A binder at this site on the DUF6968 domain-containing protein from unclassified Hyphomicrobiales had to cover greasy methionine, leucine and proline side chains while satisfying the amides, hydroxyls and charges scattered among them. The binder here was a nanobody. Nothing was measured in the laboratory; all structures and outcomes were computational predictions.

Target sequence: MLKRRLNLKIQNSLLFVDIRVFPPRESDGCWMCRYEIEWPEGRQTMEAGGSDSVQSLIGALQMIGADLYTSSYHRNGELQSLGDGWTGYGFPVPYNLRDALIGEDARFF

Starting nanobody: QVQLQESGGGLVQAGGSLRLSCAASGSSLKIYAEGWYRQAPGKEREFVAAITLYGRTKYADSVKGRFTISRDNAKNTVYLQMNSLKPEDTAVYYCAVNSVYNIWRPYWGQGTQVTVSS

Predicted structure:
Amino acid sequence: MLKRRLNLKIQNSLLFVDIRVFPPRESDGCWMCRYEIEWPEGRQTMEAGGSDSVQSLIGALQMIGADLYTSSYHRNGELQSLGDGWTGYGFPVPYNLRDALIGEDARFF
Amino acid sequence: QVQLQESGGGLVQAGGSLRLSCAASGSSLKIYAEGWYRQAPGKEREFVAAITLYGRTKYADSVKGRFTISRDNAKNTVYLQMNSLKPEDTAVYYCAVNSVYNIWRPYWGQGTQVTVSS
């Protein structure tokens, strides 16, 4: 299981957004990669598909990036970057959504 | 396969409004995200707006406050309401769809022309 925690600053409170990515699983020739995002309002669960385990994993990472960059927490400046000189959240997005990326995410993804 | 049918383009006076539609169809369709892009002559295709499965949205700075993306889940249709149109909005508008099965490679529509006269 892969994990990342992002910091969320709302007014005077520090909260966390915990992200989990589970090992890809095959069923009937399709690979699915499950991920979870622990938002303050509740857990979000999704799956990305692919023709092999790597493709499904990359898809899941890209869906996570899209979820973060389209969130109100990002829009409102509440979701914090990874830190240590990395501006952004350390996740890619689907190619057609790359204009949503900022900082190091945009430079390297 | 996913098939996209775009509609709602046309000629409109500056300050006017248009509503673009993009209907998606196909077997075993699971859409994660839908978006609108545009390309003016001699320019690169640029992002306009996107909406995800959970209703989250993103807009290009140039269209914020004037354009609204929305989705009818029952019809698998995404809409782009374009208000306060300007001549600079003149472009071919493309719908794109990211399936959960092929998230990294979108399906593209054929494009619909929007022309805003001054």

Numbering ran sequentially along each chain, without an antibody scheme. All substitutions were in the binder, and each variant was built from and compared with the reference, the best design up to that point.

The first variant combined Tyr54 to Trp and Arg56 to Lys in CDR2. Tyr54 had lain against target Gln44 and Met46 and hydrogen-bonded to the Thr45 backbone, while Arg56 had touched target Trp39 and Thr70 and hydrogen-bonded to Gln44. The prediction was that, if tested, this variant would fall behind the reference. No reliable pose emerged, and either substitution could have cost a hydrogen bond.

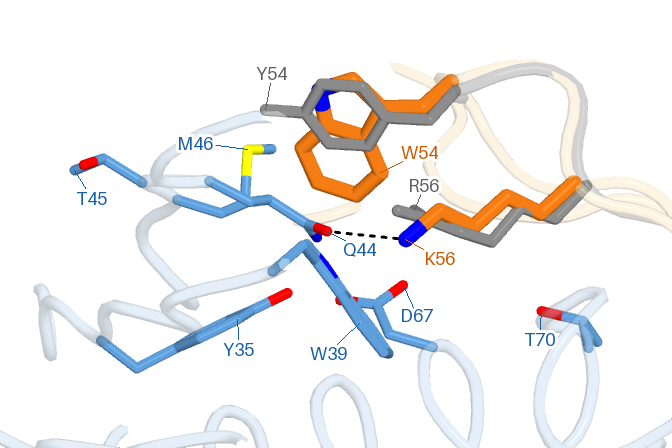
Tyr54 to Trp and Arg56 to Lys near target Trp39, Gln44, Thr45 and Met46, with old side chains gray, new ones orange and target residues blue. Dashes in these pictures mark polar contacts in a single prediction; the text counts only contacts that most of the models share.

Tyr101 to Phe removed the hydroxyl from a CDR3 ring resting on target Cys30 and Met32. The substitution improved predicted binding and was carried forward. Phenylalanine kept both contacts, suggesting that this sulfur-containing patch preferred a less polar ring.

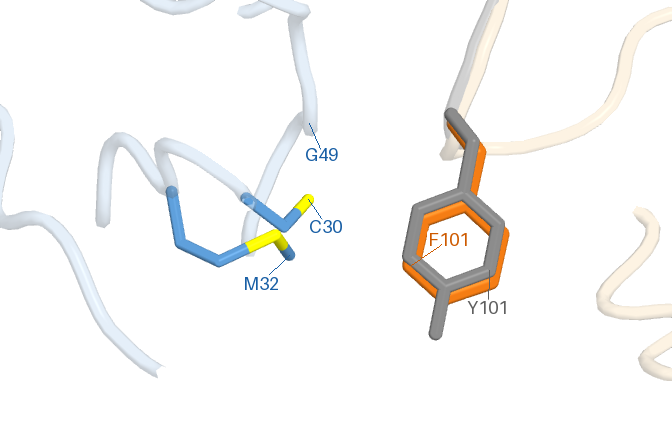
Tyr101 to Phe near target Cys30 and Met32.

Ile103 to Met altered a CDR3 residue lying against target Gly59, Met63 and Pro94. No effect on affinity was expected, and the reference stood. Methionine touched the same residues, and binder Val100 gained contact with target Met63 without evident benefit.

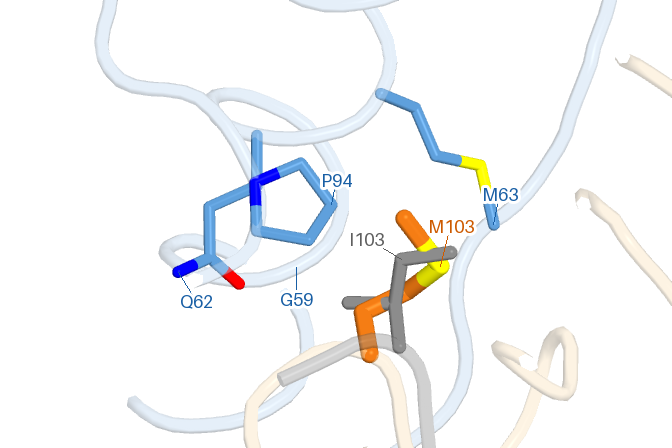
Ile103 to Met near target Gly59, Met63 and Pro94.

Trp104 to Phe shrank the neighboring ring, which had leaned on target Gln55. With this substitution, the modelled binder gripped about as well as before, so it was not adopted. The smaller ring also reached target Ile58 and Gln62, but the added contacts brought no advantage.

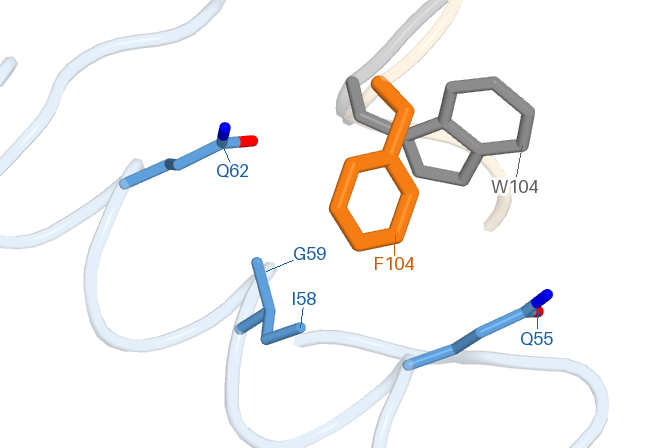
Trp104 to Phe near target Gln55, Ile58 and Gln62.

Ile103 to Met and Trp104 to Phe were then combined, replacing the residues that met target Gly59, Met63, Pro94 and Gln55. The predicted outcome was a gain, and both entered the reference. Met103 kept its predecessor's partners and Phe104 added target Ile58, while binder Val100 gained target Met63 and binder Phe101 lost target Cys30. Since neither substitution had helped alone, the flexible chain and smaller ring may have settled jointly against the target helix.

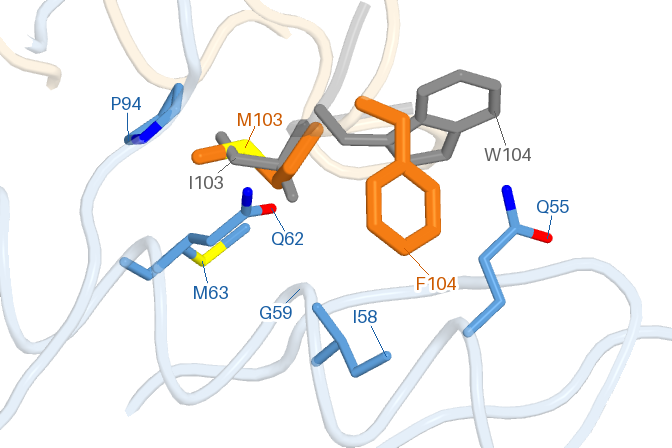
Ile103 to Met and Trp104 to Phe near target Gln55, Ile58, Met63 and Pro94.

Tyr32 to Gln in CDR1 was paired with Thr57 to Ile in CDR2. Tyr32 had covered target Met63, Ala66 and Asp67, hydrogen-bonding to the Met63 and Asp67 backbones and the Asp67 side chain; Thr57 had only grazed target Thr70 and Arg75. The pair was expected to weaken binding greatly and gave no dependable pose. Loss of the tyrosine network was a plausible cause, though not isolated here.

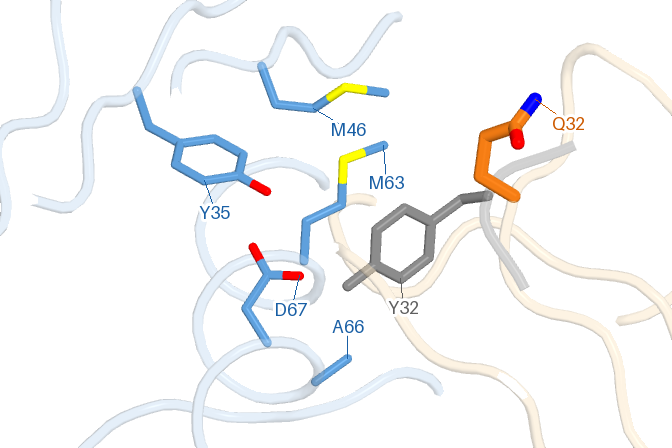
Tyr32 to Gln, laid onto the earlier design's pose, near target Met63, Ala66 and Asp67.

Met103 to Tyr put a ring where methionine had met target Gly59, Met63 and Pro94. If tested, this variant was expected to trail far behind the reference. It could not be placed with confidence. A space that accepted isoleucine and methionine was perhaps too tight for a rigid phenol.

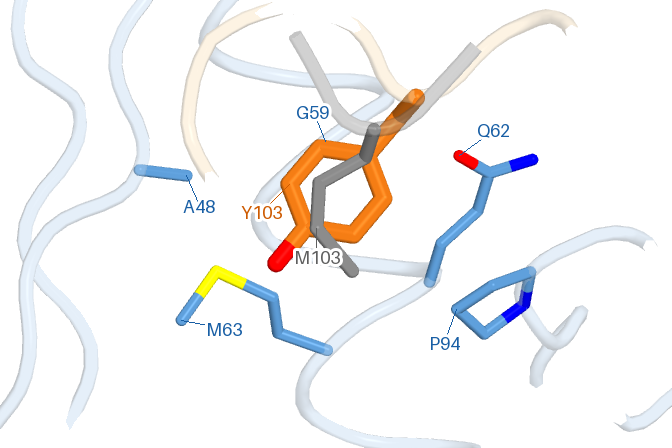
Met103 to Tyr near target Gly59, Met63 and Pro94.

Leu53 to Ala shortened a CDR2 residue touching target Met46, while Phe104 to Trp restored the original ring beside target Gln55 and Ile58. Together they had no appreciable effect on predicted binding and were not kept. Ala53 made no steady contact, and Trp104 touched only target Gln55. The contacts did not explain why undoing half of the earlier paired gain was tolerated.

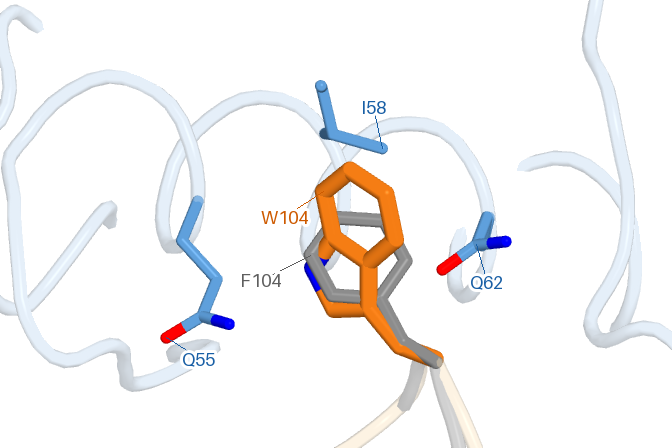
Phe104 to Trp near target Gln55, Ile58 and Gln62.

Ala50 to Gly in CDR2 accompanied Phe104 to Tyr. Ala50 had brushed target Leu97, and Phe104 had rested on target Gln55 and Ile58. The computed effect on affinity was strongly detrimental, with no trustworthy pose. Glycine may have loosened the backbone, or the hydroxyl may have been buried without a partner; the two could not be separated.

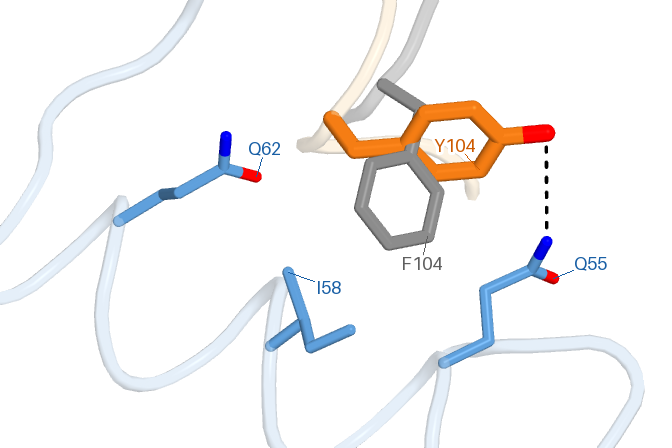
Phe104 to Tyr near target Gln55, Ile58 and Gln62.

Tyr54 to Leu was made with Lys58 to Asn, both in CDR2. Tyr54 had touched target Gln44 and hydrogen-bonded to the Thr45 backbone, while Lys58 had lain against target Ala100. With these substitutions, the binder was predicted to grip far worse, and its placement was uncertain. Leucine could not supply the hydroxyl and asparagine lacked lysine's reach and charge, so either could have been responsible.

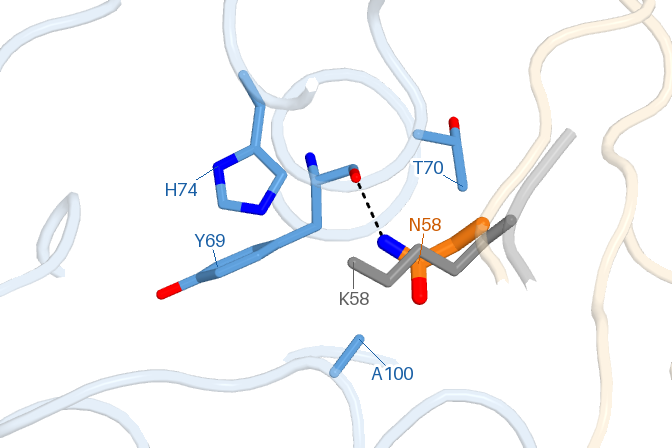
Lys58 to Asn near target Tyr69, His74 and Ala100.

Ala50 to Val enlarged the side chain that had scarcely reached target Leu97. Against the reference, the predicted binding outcome was a gain, and valine was retained. It packed against that leucine, probably filling a small hydrophobic gap, and binder Tyr54 regained contact with target Met46.

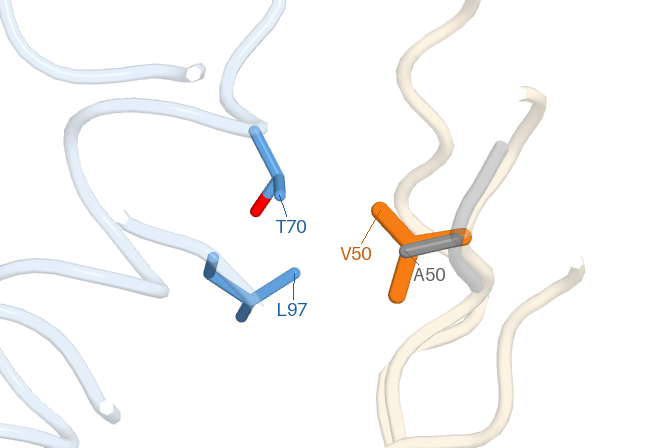
Ala50 to Val near target Thr70 and Leu97.

Asn98 to Gly removed a CDR3 side chain that had touched target Pro94 and hydrogen-bonded to Asn96. This was expected to weaken binding severely. No reliable complex was obtained; the lost amide bond to the target loop and a floppier CDR3 were both possible causes.

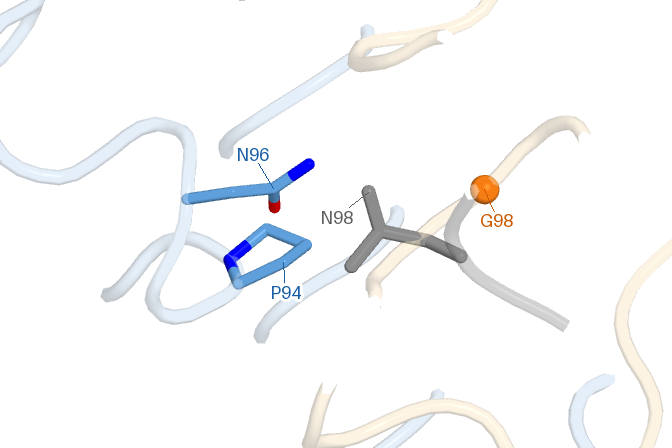
Asn98 to Gly near target Pro94 and Asn96.

Leu53 to Ser placed a small polar group where leucine had met target Met46. If tested, the variant was expected to come out level with the reference, which stayed unchanged. Serine only skimmed that methionine, and binder Phe101 recovered target Cys30. As with alanine, the result suggested that the leucine contact contributed little.

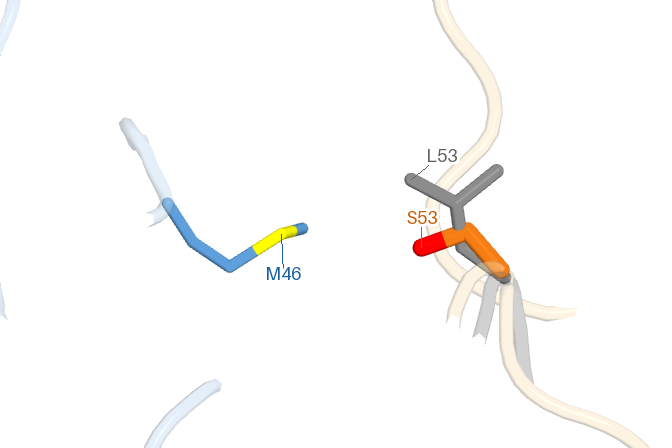
Leu53 to Ser near target Met46.

Tyr32 to Leu replaced the ring that covered target Met63, Ala66 and Asp67 and hydrogen-bonded to that helix. The substitution sharply weakened predicted binding and left the pose unresolved. With position 32 changed alone, the result implied that an aliphatic side chain could not stand in for the ring and its hydroxyl.

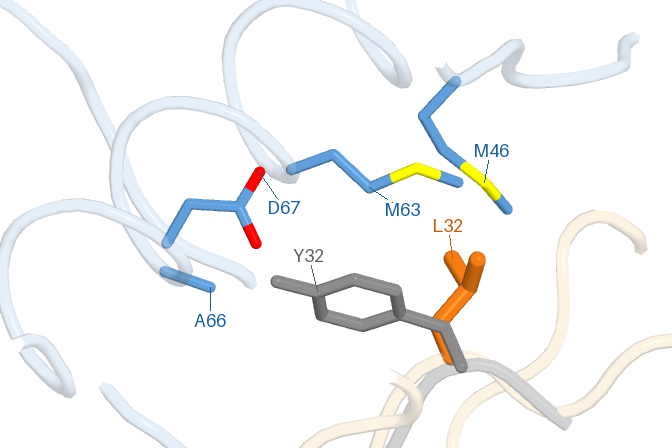
Tyr32 to Leu, laid onto the earlier design's pose, near target Met63, Ala66 and Asp67.

Thr57 to Trp enlarged a residue in faint contact with target Thr70 and Arg75. The computed effect on affinity was beneficial, and this variant became the reference. The Trp57 backbone hydrogen-bonded to target Arg75 and the Thr70 backbone, and the residue packed against Arg75, plausibly because a broad indole suits arginine's flat, charged end. Binder Thr52 gained a hydrogen bond to target Thr70, while binder Tyr54 lost its bond to target Thr45.

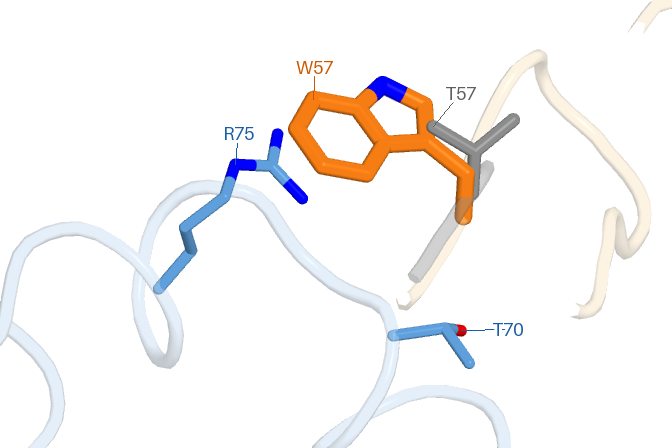
Thr57 to Trp near target Thr70 and Arg75.

Thr52 to Lys introduced a charge into CDR2 where threonine had touched and hydrogen-bonded to target Thr70. With lysine, the modelled binder gripped far worse. Lys52 kept both interactions, reached target Ala66 and formed a salt bridge with Asp67. However, binder Arg56 switched its own bridge from target Asp67 to Glu41, and binder Tyr32 lost its packing and backbone hydrogen bond with Asp67. The new ion pair apparently displaced more valuable interactions.

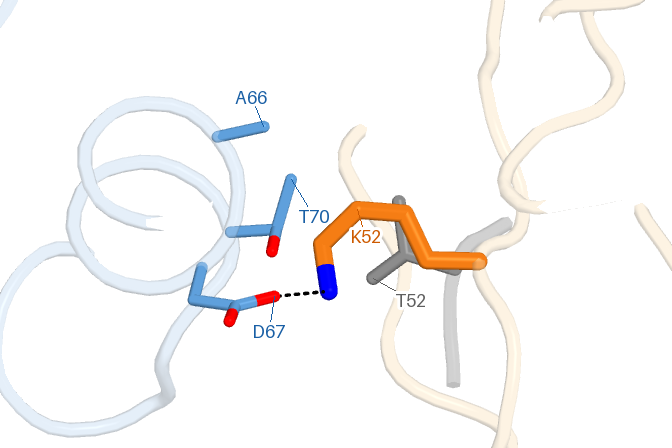
Thr52 to Lys near target Ala66, Asp67 and Thr70.

Val100 to Ile lengthened a CDR3 residue that touched target Met63 and shared a backbone-to-backbone hydrogen bond with Gly49. The predicted outcome relative to the reference was neutral, and valine stayed. Isoleucine preserved both interactions, and its extra carbon seemingly found nothing useful to contact.

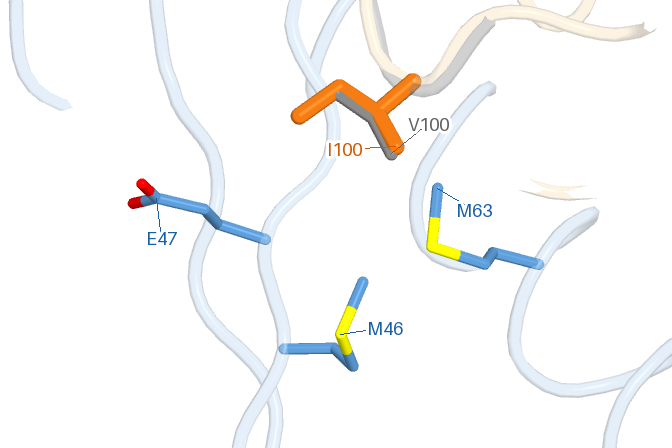
Val100 to Ile near target Met46, Glu47 and Met63.

The best design carried Ala50 to Val, Thr57 to Trp, Tyr101 to Phe, Ile103 to Met and Trp104 to Phe. It was predicted to bind far better than the starting nanobody, with a confidently modelled interface.

Final nanobody: QVQLQESGGGLVQAGGSLRLSCAASGSSLKIYAEGWYRQAPGKEREFVAVITLYGRWKYADSVKGRFTISRDNAKNTVYLQMNSLKPEDTAVYYCAVNSVFNMFRPYWGQGTQVTVSS

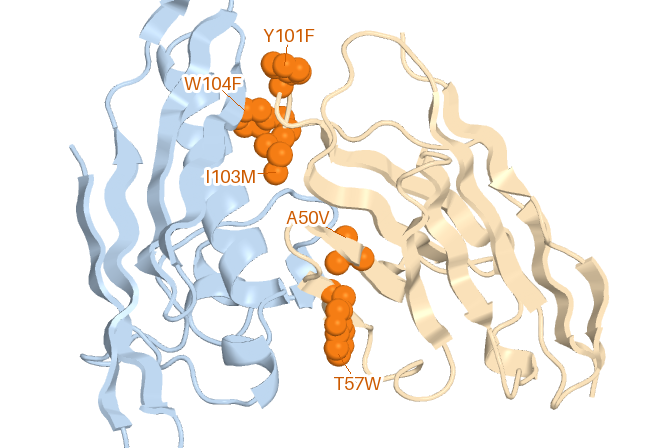
The final complex, with the target pale blue, the binder pale orange and side chains that differ from the start as orange spheres.

Overall, the predictions favored a binder that preserved its polar anchors: Tyr32 on the target helix at Met63 and Asp67, Asn98 at target Asn96, and Thr52 at target Thr70. Binder Tyr54, Arg56 and Lys58 also seemed worth keeping, although they were changed only in pairs. Around these, the predictions favored valine at 50 against target Leu97, tryptophan at 57 against target Arg75, phenylalanine at 101 against target Met32, and methionine at 103 together with phenylalanine at 104 along the helix. Binder position 53 tolerated small residues, and position 100 accepted isoleucine. The predictions disfavored replacing Tyr32, stripping the side chain from Asn98, placing tyrosine at 103, or adding a lysine at 52 that competed for target Asp67, as well as the combination of glycine at 50 with tyrosine at 104.